# Mutating a minibinder against a Burkholderiaceae TUDOR domain protein

The target is the hypervirulence associated protein TUDOR domain-containing protein from Burkholderiaceae.

Target sequence: MYRSEYPMSQLLKPGDRVGWNTPQGVTQGKVVRVISAHTTVEGRTVDASPSGPHYEVQSEKSGKHAIHRGEALHRIKN

Starting binder: DKYEDYDDDYRKLIARGRRALAAGDRAAMLAALERIRITLRGGEADSPRRRLIFREMRRVRRQLERALRAQ

Structure prediction before any mutation:
Amino acid sequence: MYRSEYPMSQLLKPGDRVGWNTPQGVTQGKVVRVISAHTTVEGRTVDASPSGPHYEVQSEKSGKHAIHRGEALHRIKN
Amino acid sequence: DKYEDYDDDYRKLIARGRRALAAGDRAAMLAALERIRITLRGGEADSPRRRLIFREMRRVRRQLERALRAQ
Repeated sequence: MYRSEYPMSQLLKPGDRVGWNTPQGVTQGKVVRVISAHTTVEGRTVDASPSGPHYEVQSEKSGKHAIHRGEALHRIKN
Repeated sequence: DKYEDYDDDYRKLIARGRRALAAGDRAAMLAALERIRITLRGGEADSPRRRLIFREMRRVRRQLERALRAQ
């Protein structure tokens, strides 16, 4: 399996528009923060690092937040 | 709660895969497998309960893959 067949992580910043997959389908929203260290967010383990950041995103549809690896997000052009 | 909670959706997806397997319904198996693959690619287990749910989802994925190859 070649690495190019997986989503490539990108440097994202707060305000960037992104899409991602949920069990209910593809959704979209905005990056609200970058998480670059191993931490726990409200009981959720986030195994991030400076070279492998995670992103907190907010869904436009639900208004709720999720935390994803960069590989799970795709940037959306305006 | 501020954060999305999809645990019930994950359990429903597992059940959908199991029903498709039991029925031998190729179209249903393909649909469930696609959704499971997408879900597994995007998600990370962040609690012991969620880890168990994802372990079961991976088992159902493998069962679907085997059944589809056998057809």

All structures and binding effects here are computed predictions, not measurements.

## Y6I/R35I

Q: If we introduce Y6I/R35I into the starting binder, should we expect an improvement?

A: No, expect a steep decline. Originally, binder loop residue Y6 rests against target T22 and P23, while R35, in helix 2, hydrogen-bonds to that proline's backbone. Isoleucine offers neither a flat ring nor a side-chain donor. The mutant cannot be placed reliably, so either loss could matter.

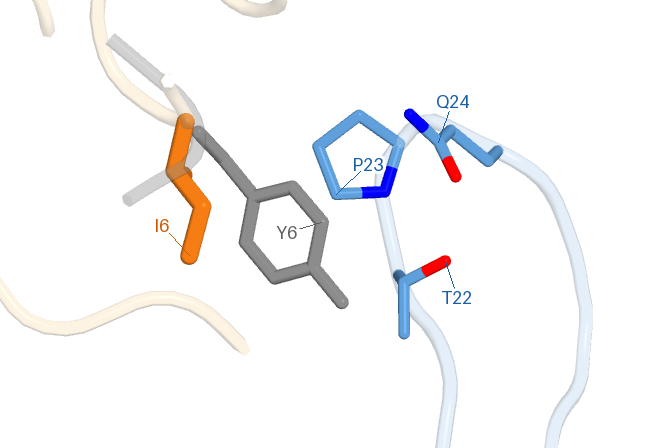
Y6I near target T22, P23 and Q24, overlaid on the earlier pose, with the old side chain gray, the new orange and target residues blue. Only one of the repeated predictions is pictured each time, with dashes for its possible hydrogen bonds; the text goes by what most predictions agree on, which may be fewer bonds.

## K2P/G42T

Q: Could you check whether K2P/G42T is a better binder than the starting design?

A: Yes, it is predicted to be far better, and both mutations are kept. Binder P2 gives up lysine's salt bridge to target E56 but retains the backbone hydrogen bond to target H65. In helix 2, T42 only grazes the target, losing glycine's backbone bond to H68, while binder E44 gains contacts with target H68 and R69. Proline may stiffen the N-terminal loop usefully, but neither mutation is tested alone.

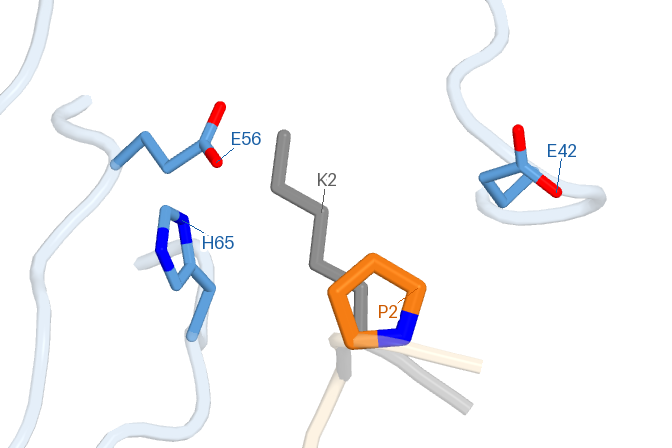
K2P beside target E42, E56 and H65.

## D46T/S47H

Q: Is D46T/S47H predicted to bind more strongly than the best design so far?

A: No, more weakly. In the loop after helix 2, binder T46 keeps its backbone bond to target T45 but leans on target I67 instead of R44. Binder H47 now meets that arginine. Elsewhere, binder E44 loses its hydrogen bond to target R69's backbone, and the new contacts apparently fail to compensate.

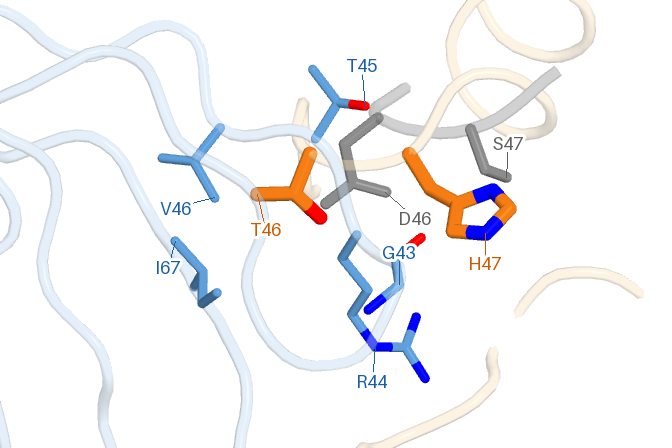
D46T/S47H near target G43, R44, T45, V46 and I67.

## D9R/D46L

Q: Does D9R/D46L gain or lose affinity relative to the best design so far?

A: It is predicted to lose a great deal, and no dependable pose emerges. Binder D9, in helix 1, had touched target P23 and hydrogen-bonded to Q24, while binder D46 lay against target R44. Removing acids and adding arginine may suit this fairly basic surface poorly.

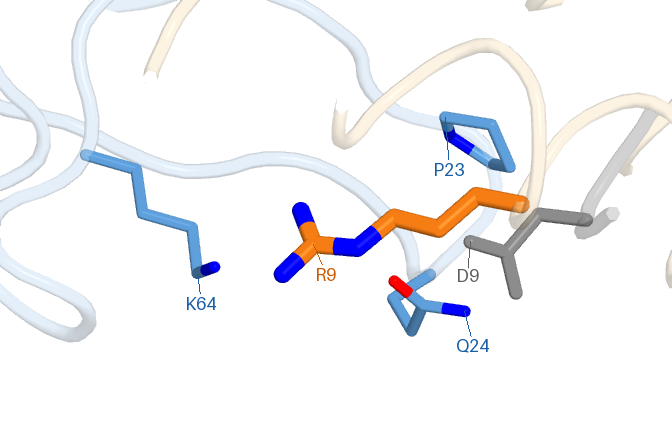
D9R near target P23, Q24 and K64.

## G43N/D46Y

Q: Imagine adding only G43N/D46Y to the best design so far. How would its affinity compare?

A: Predicted affinity is higher, and both mutations carry forward. Binder Y46 preserves aspartate's contacts with target R44 and T45, extends to V46, H54 and I67, and hydrogen-bonds to H54. Tyrosine suits such a mixed patch, pairing a ring for packing with a polar tip. Binder loop residue N43 merely brushes target H68, so tyrosine is the likelier contributor, though it is not isolated.

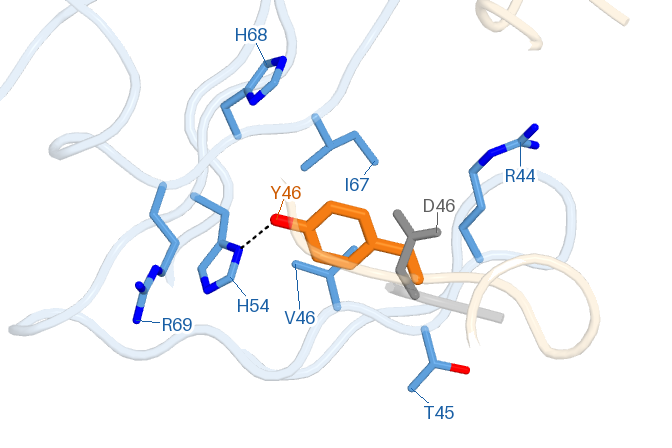
D46Y among target R44, T45, V46, H54, I67, H68 and R69.

## D1E/Y3F

Q: Should we expect D1E/Y3F to improve on the best design so far?

A: No, expect no meaningful change, so it is not kept. Binder F3 lies against target V41, E42, R44, E56, H65 and I67 as tyrosine does, but cannot hydrogen-bond to E56. Binder E1 trades aspartate's salt bridge with target R44 for contact with H65. The ring at binder position 3 may matter more than its hydroxyl, although new hydrogen bonds elsewhere could mask a cost.

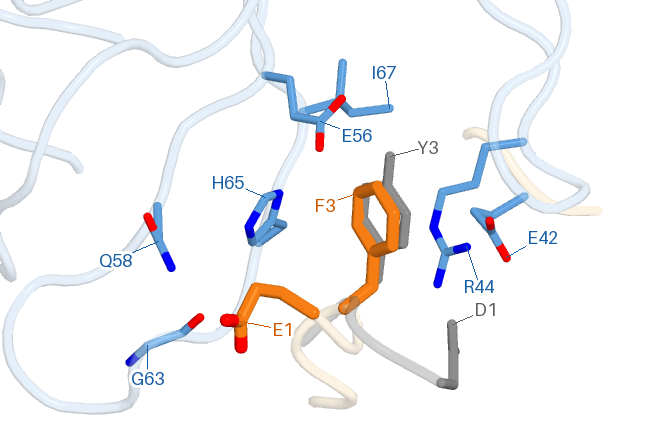
Y3F and D1E near target E42, R44, E56, H65 and I67.

## N43D/Y46A

Q: Would you judge N43D/Y46A a better binder than the best design so far?

A: No, it is predicted to be poorer. Binder A46 still bonds to target T45 through its backbone and touches R44, but a methyl group cannot reach target V46, H54 or I67. Binder D43 stays peripheral, like the asparagine it replaces. Losing the ring is the more plausible cause.

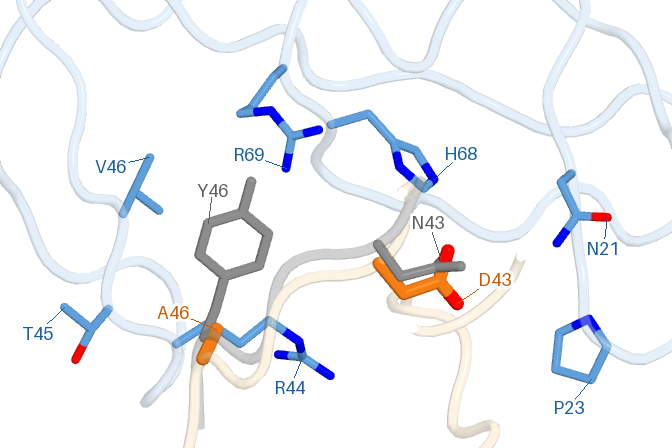
Y46A and N43D near target N21, P23, R44, T45, V46, H68 and R69.

## I38Q/E44G

Q: Is I38Q/E44G a stronger binder than the best design so far?

A: No, it is modelled as weaker. Binder position 38, in helix 2, only skims target N21 with either side chain. Glycine at binder position 44, however, removes a salt bridge to target R69 and probably loosens the loop, which could account for the decline.

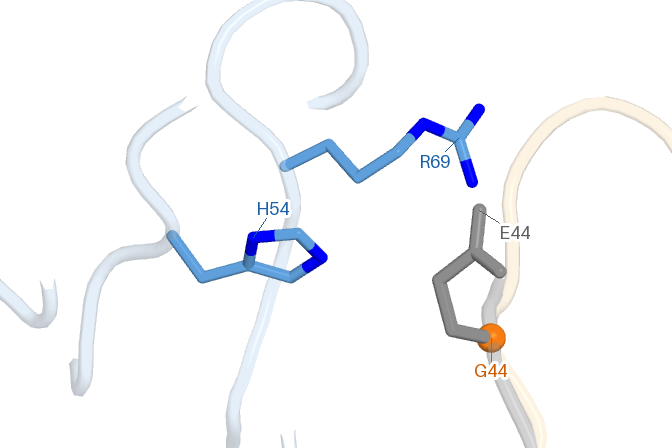
E44G near target H54 and R69.

## D9N/R35M

Q: Does affinity rise or fall when the best design so far takes D9N/R35M?

A: The computed affinity falls sharply. Binder N9 still touches target P23, while M35 loses arginine's faint contact with it. Farther away, binder Y46 loses its hydrogen bonds to target T45 and H54. The small local changes do not explain so large an effect.

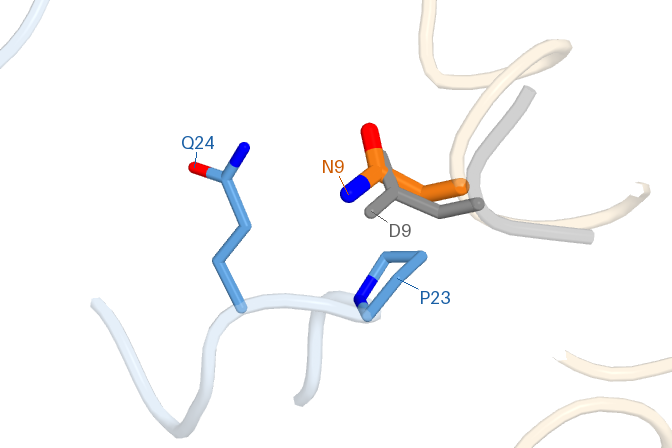
D9N beside target P23 and Q24.

## P2S/Y46T

Q: Suppose a mutant differs from the best design so far only by P2S/Y46T. How does its affinity compare?

A: It is predicted to be much lower. Binder S2 keeps the backbone bond to target H65 but lacks proline's rigidity. Binder T46 stays by target R44 and T45, too short to cover V46, H54 and I67 as tyrosine does. Binder D1 also loses its salt bridge to target R44. Both loops may contribute to the drop.

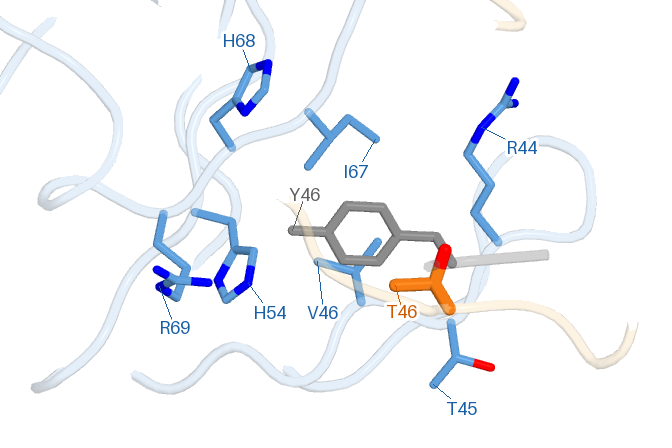
Y46T among target R44, T45, V46, H54, I67, H68 and R69.

## R41D/Y46W

Q: If we introduce R41D/Y46W, should the best design so far improve?

A: No, expect a large decline. Binder D41, in helix 2, gains a backbone hydrogen bond to target R69, which arginine only brushed. Binder W46 retains target R44 and T45 but loses V46, H54 and I67. Aromatic character alone seems insufficient here: the bulkier indole may not fit where tyrosine does.

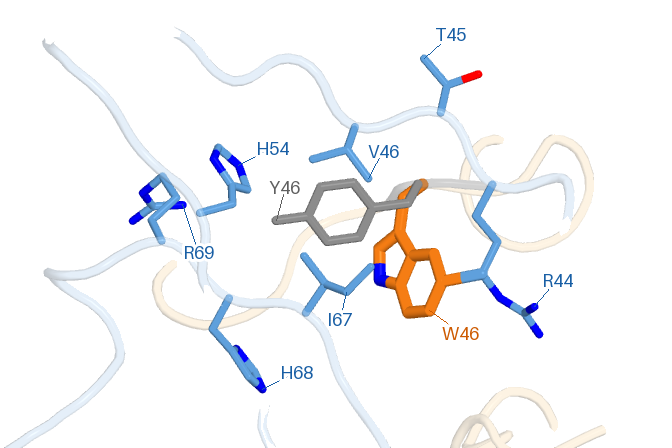
Y46W among target R44, T45, V46, H54, I67, H68 and R69.

## E4M/Y10R

Q: Could you assess whether E4M/Y10R beats the best design so far?

A: It is predicted to be far poorer, with no trustworthy pose. Binder E4 had rested against target K64 and paired its backbone with H65, while Y10, in helix 1, leaned on target P23. The mutant removes both an acid beside a lysine and a ring beside a proline, and either could be costly.

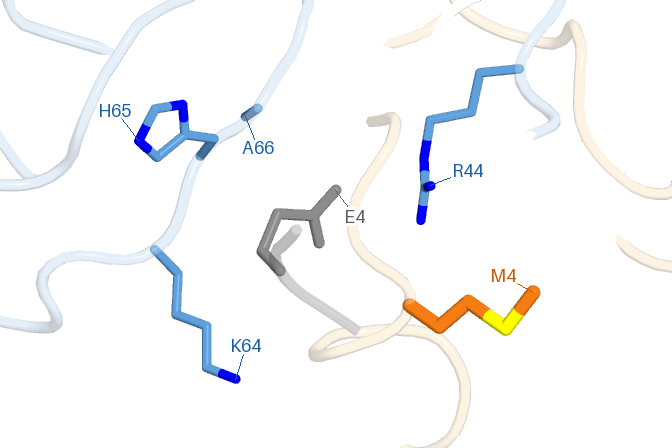
E4M, overlaid on the earlier pose, near target R44, K64, H65 and A66.

## Y6W/R50A

Q: Does Y6W/R50A bind more strongly than the best design so far?

A: Yes, it is predicted to, and both mutations are kept. Binder W6 touches target T22, P23 and Q24 just as tyrosine does, perhaps covering them better with its broader ring. Binder position 50, in helix 3, has no lasting target contact before or after, though alanine removes a positive charge that sat near target R44 in the starting design. The contacts do not reveal which mutation helps.

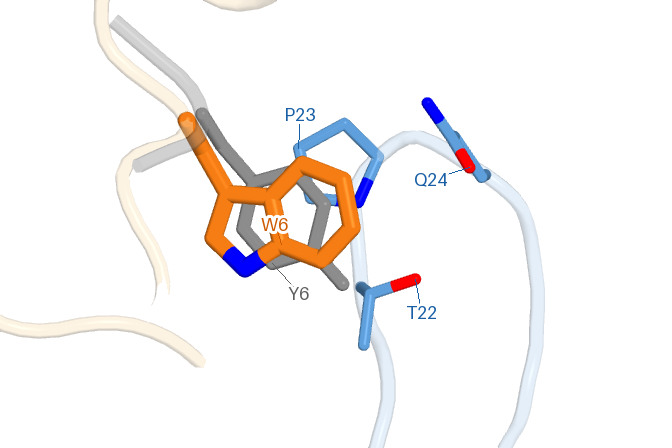
Y6W against target T22, P23 and Q24.

## E4R/N43H

Q: Does E4R/N43H gain or lose affinity against the best design so far?

A: It is computed to lose affinity. Binder H43 improves on asparagine's glancing contacts, resting on target H68 and bonding to N21's backbone. But binder R4 abandons glutamate's hydrogen bonds to target S62 and H65 and its contact with K64. Repulsion from that lysine may outweigh the gains.

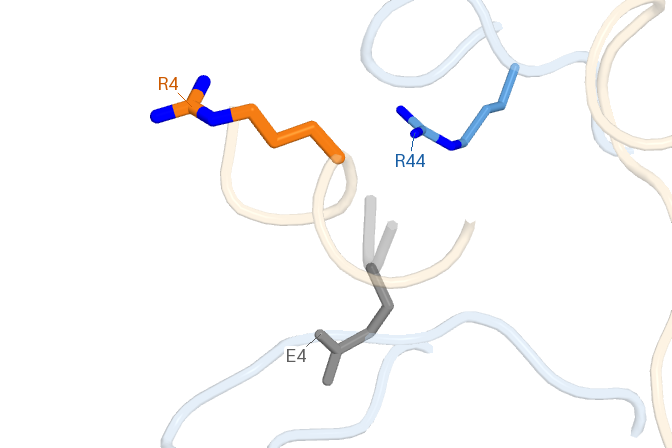
E4R near target R44, with the old binder overlaid on the new pose.

## P2I/Y46K

Q: Picture the best design so far with only P2I/Y46K changed. What happens to affinity?

A: The predicted affinity is much lower. Binder I2 keeps its backbone bond to target H65 and adds packing there. Binder K46 reaches target I67 but loses V46 and H54, and puts a positive charge beside target R44. That mismatch is a plausible cause, as is losing proline's stiffness.

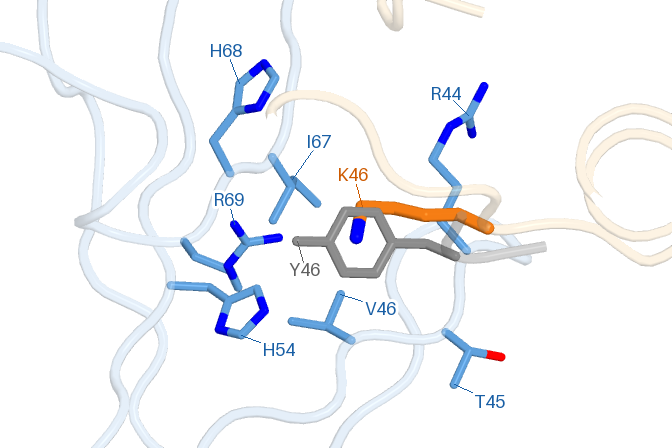
Y46K among target R44, T45, V46, H54, I67, H68 and R69.

## E4D/R51K

Q: Should E4D/R51K be expected to improve the best design so far?

A: No, expect a marked decline, although both charges are preserved. Binder D4 keeps its contacts with target K64 and H65, but the shorter side chain loses the hydrogen bond to S62. Binder K51, in helix 3, loses arginine's slight touch on target T45. Glutamate's reach may matter, but these modest changes hardly explain the size of the drop.

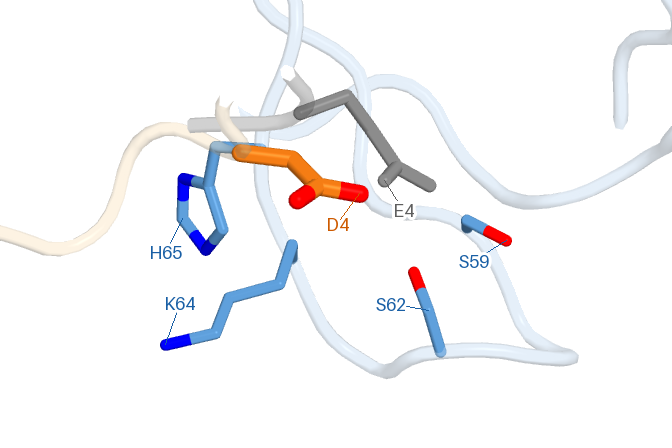
E4D near target S59, S62, K64 and H65.

## D9S/N43Q

Q: Can you tell whether D9S/N43Q is a better binder than the best design so far?

A: They are predicted to be on par, so the mutant is set aside. Binder S9 touches target P23 as aspartate does, suggesting that an acid is not essential there. Binder Q43 gains a hydrogen bond to target N21's backbone, while binder T42 loses one to target H68, perhaps an even trade.

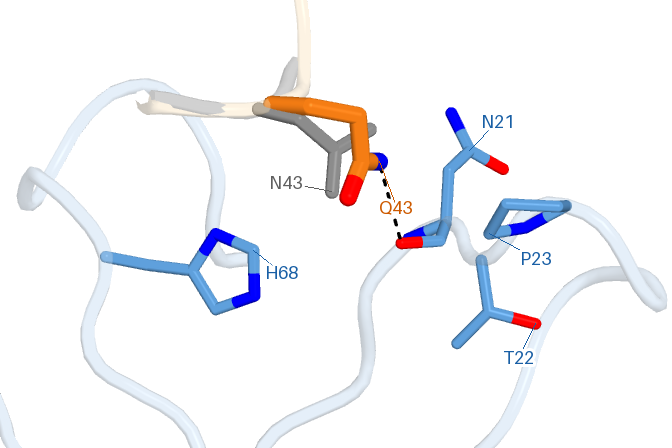
N43Q near target N21, T22, P23 and H68.

## E4S/E44R

Q: Is E4S/E44R stronger than the best design so far?

A: No, its predicted binding is weaker. Binder S4 loses glutamate's hold on target S62, K64 and H65, and binder P2 loses its backbone bond to that histidine. Binder R44 still touches target R69, but like charges replace the salt bridge. Either mutation could be responsible.

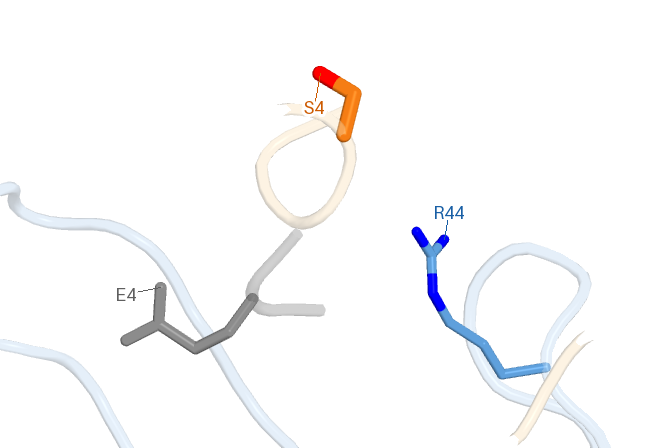
E4S near target R44, with the old binder overlaid on the new pose.

## What this target wants from a binder

The best design overall carries K2P/Y6W/G42T/G43N/D46Y/R50A. It is predicted to bind far better than the start, with a confidently modelled interface.

Final binder: DPYEDWDDDYRKLIARGRRALAAGDRAAMLAALERIRITLRTNEAYSPRARLIFREMRRVRRQLERALRAQ

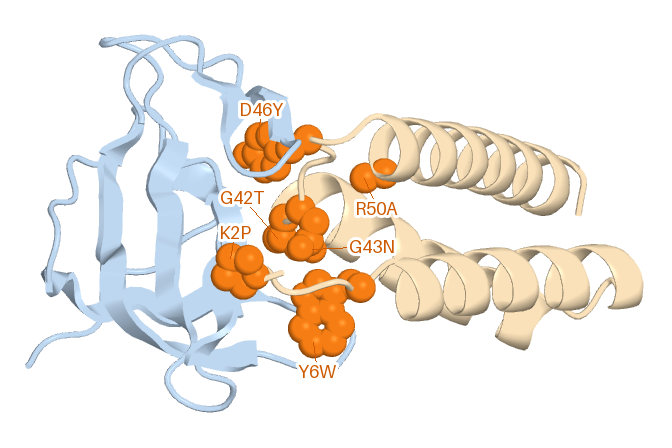
The final complex, with the target pale blue, the binder pale orange and side chains that differ from the start as orange spheres.

Because mutations come in pairs, preferences at single positions remain inferences. In the binder's N-terminal loop, the predictions favor proline at position 2, tyrosine or phenylalanine at 3, and glutamate at 4. Together these hold the backbone against target H65, lay a ring by target R44, E56 and I67, and reach target S62 and K64. They also favor aromatic residues at binder positions 6 and 10 around target P23, with tryptophan at 6 in the best design.

After helix 2, the predictions favor binder E44 opposite target R69, and binder Y46, the only residue tried there that spans target R44, V46, H54 and I67. Binder T42 supports this stretch with a backbone bond to target H68, while positions 1, 9 and 43 tolerate some conservative or small polar replacements.

The predictions argue against positive charge at binder positions 4, 44 and 46, which face basic target residues, and against shortening E4 or replacing Y46 with something either smaller or bulkier. Binder R35 is also worth keeping, since both mutants lacking it fare far worse in the models.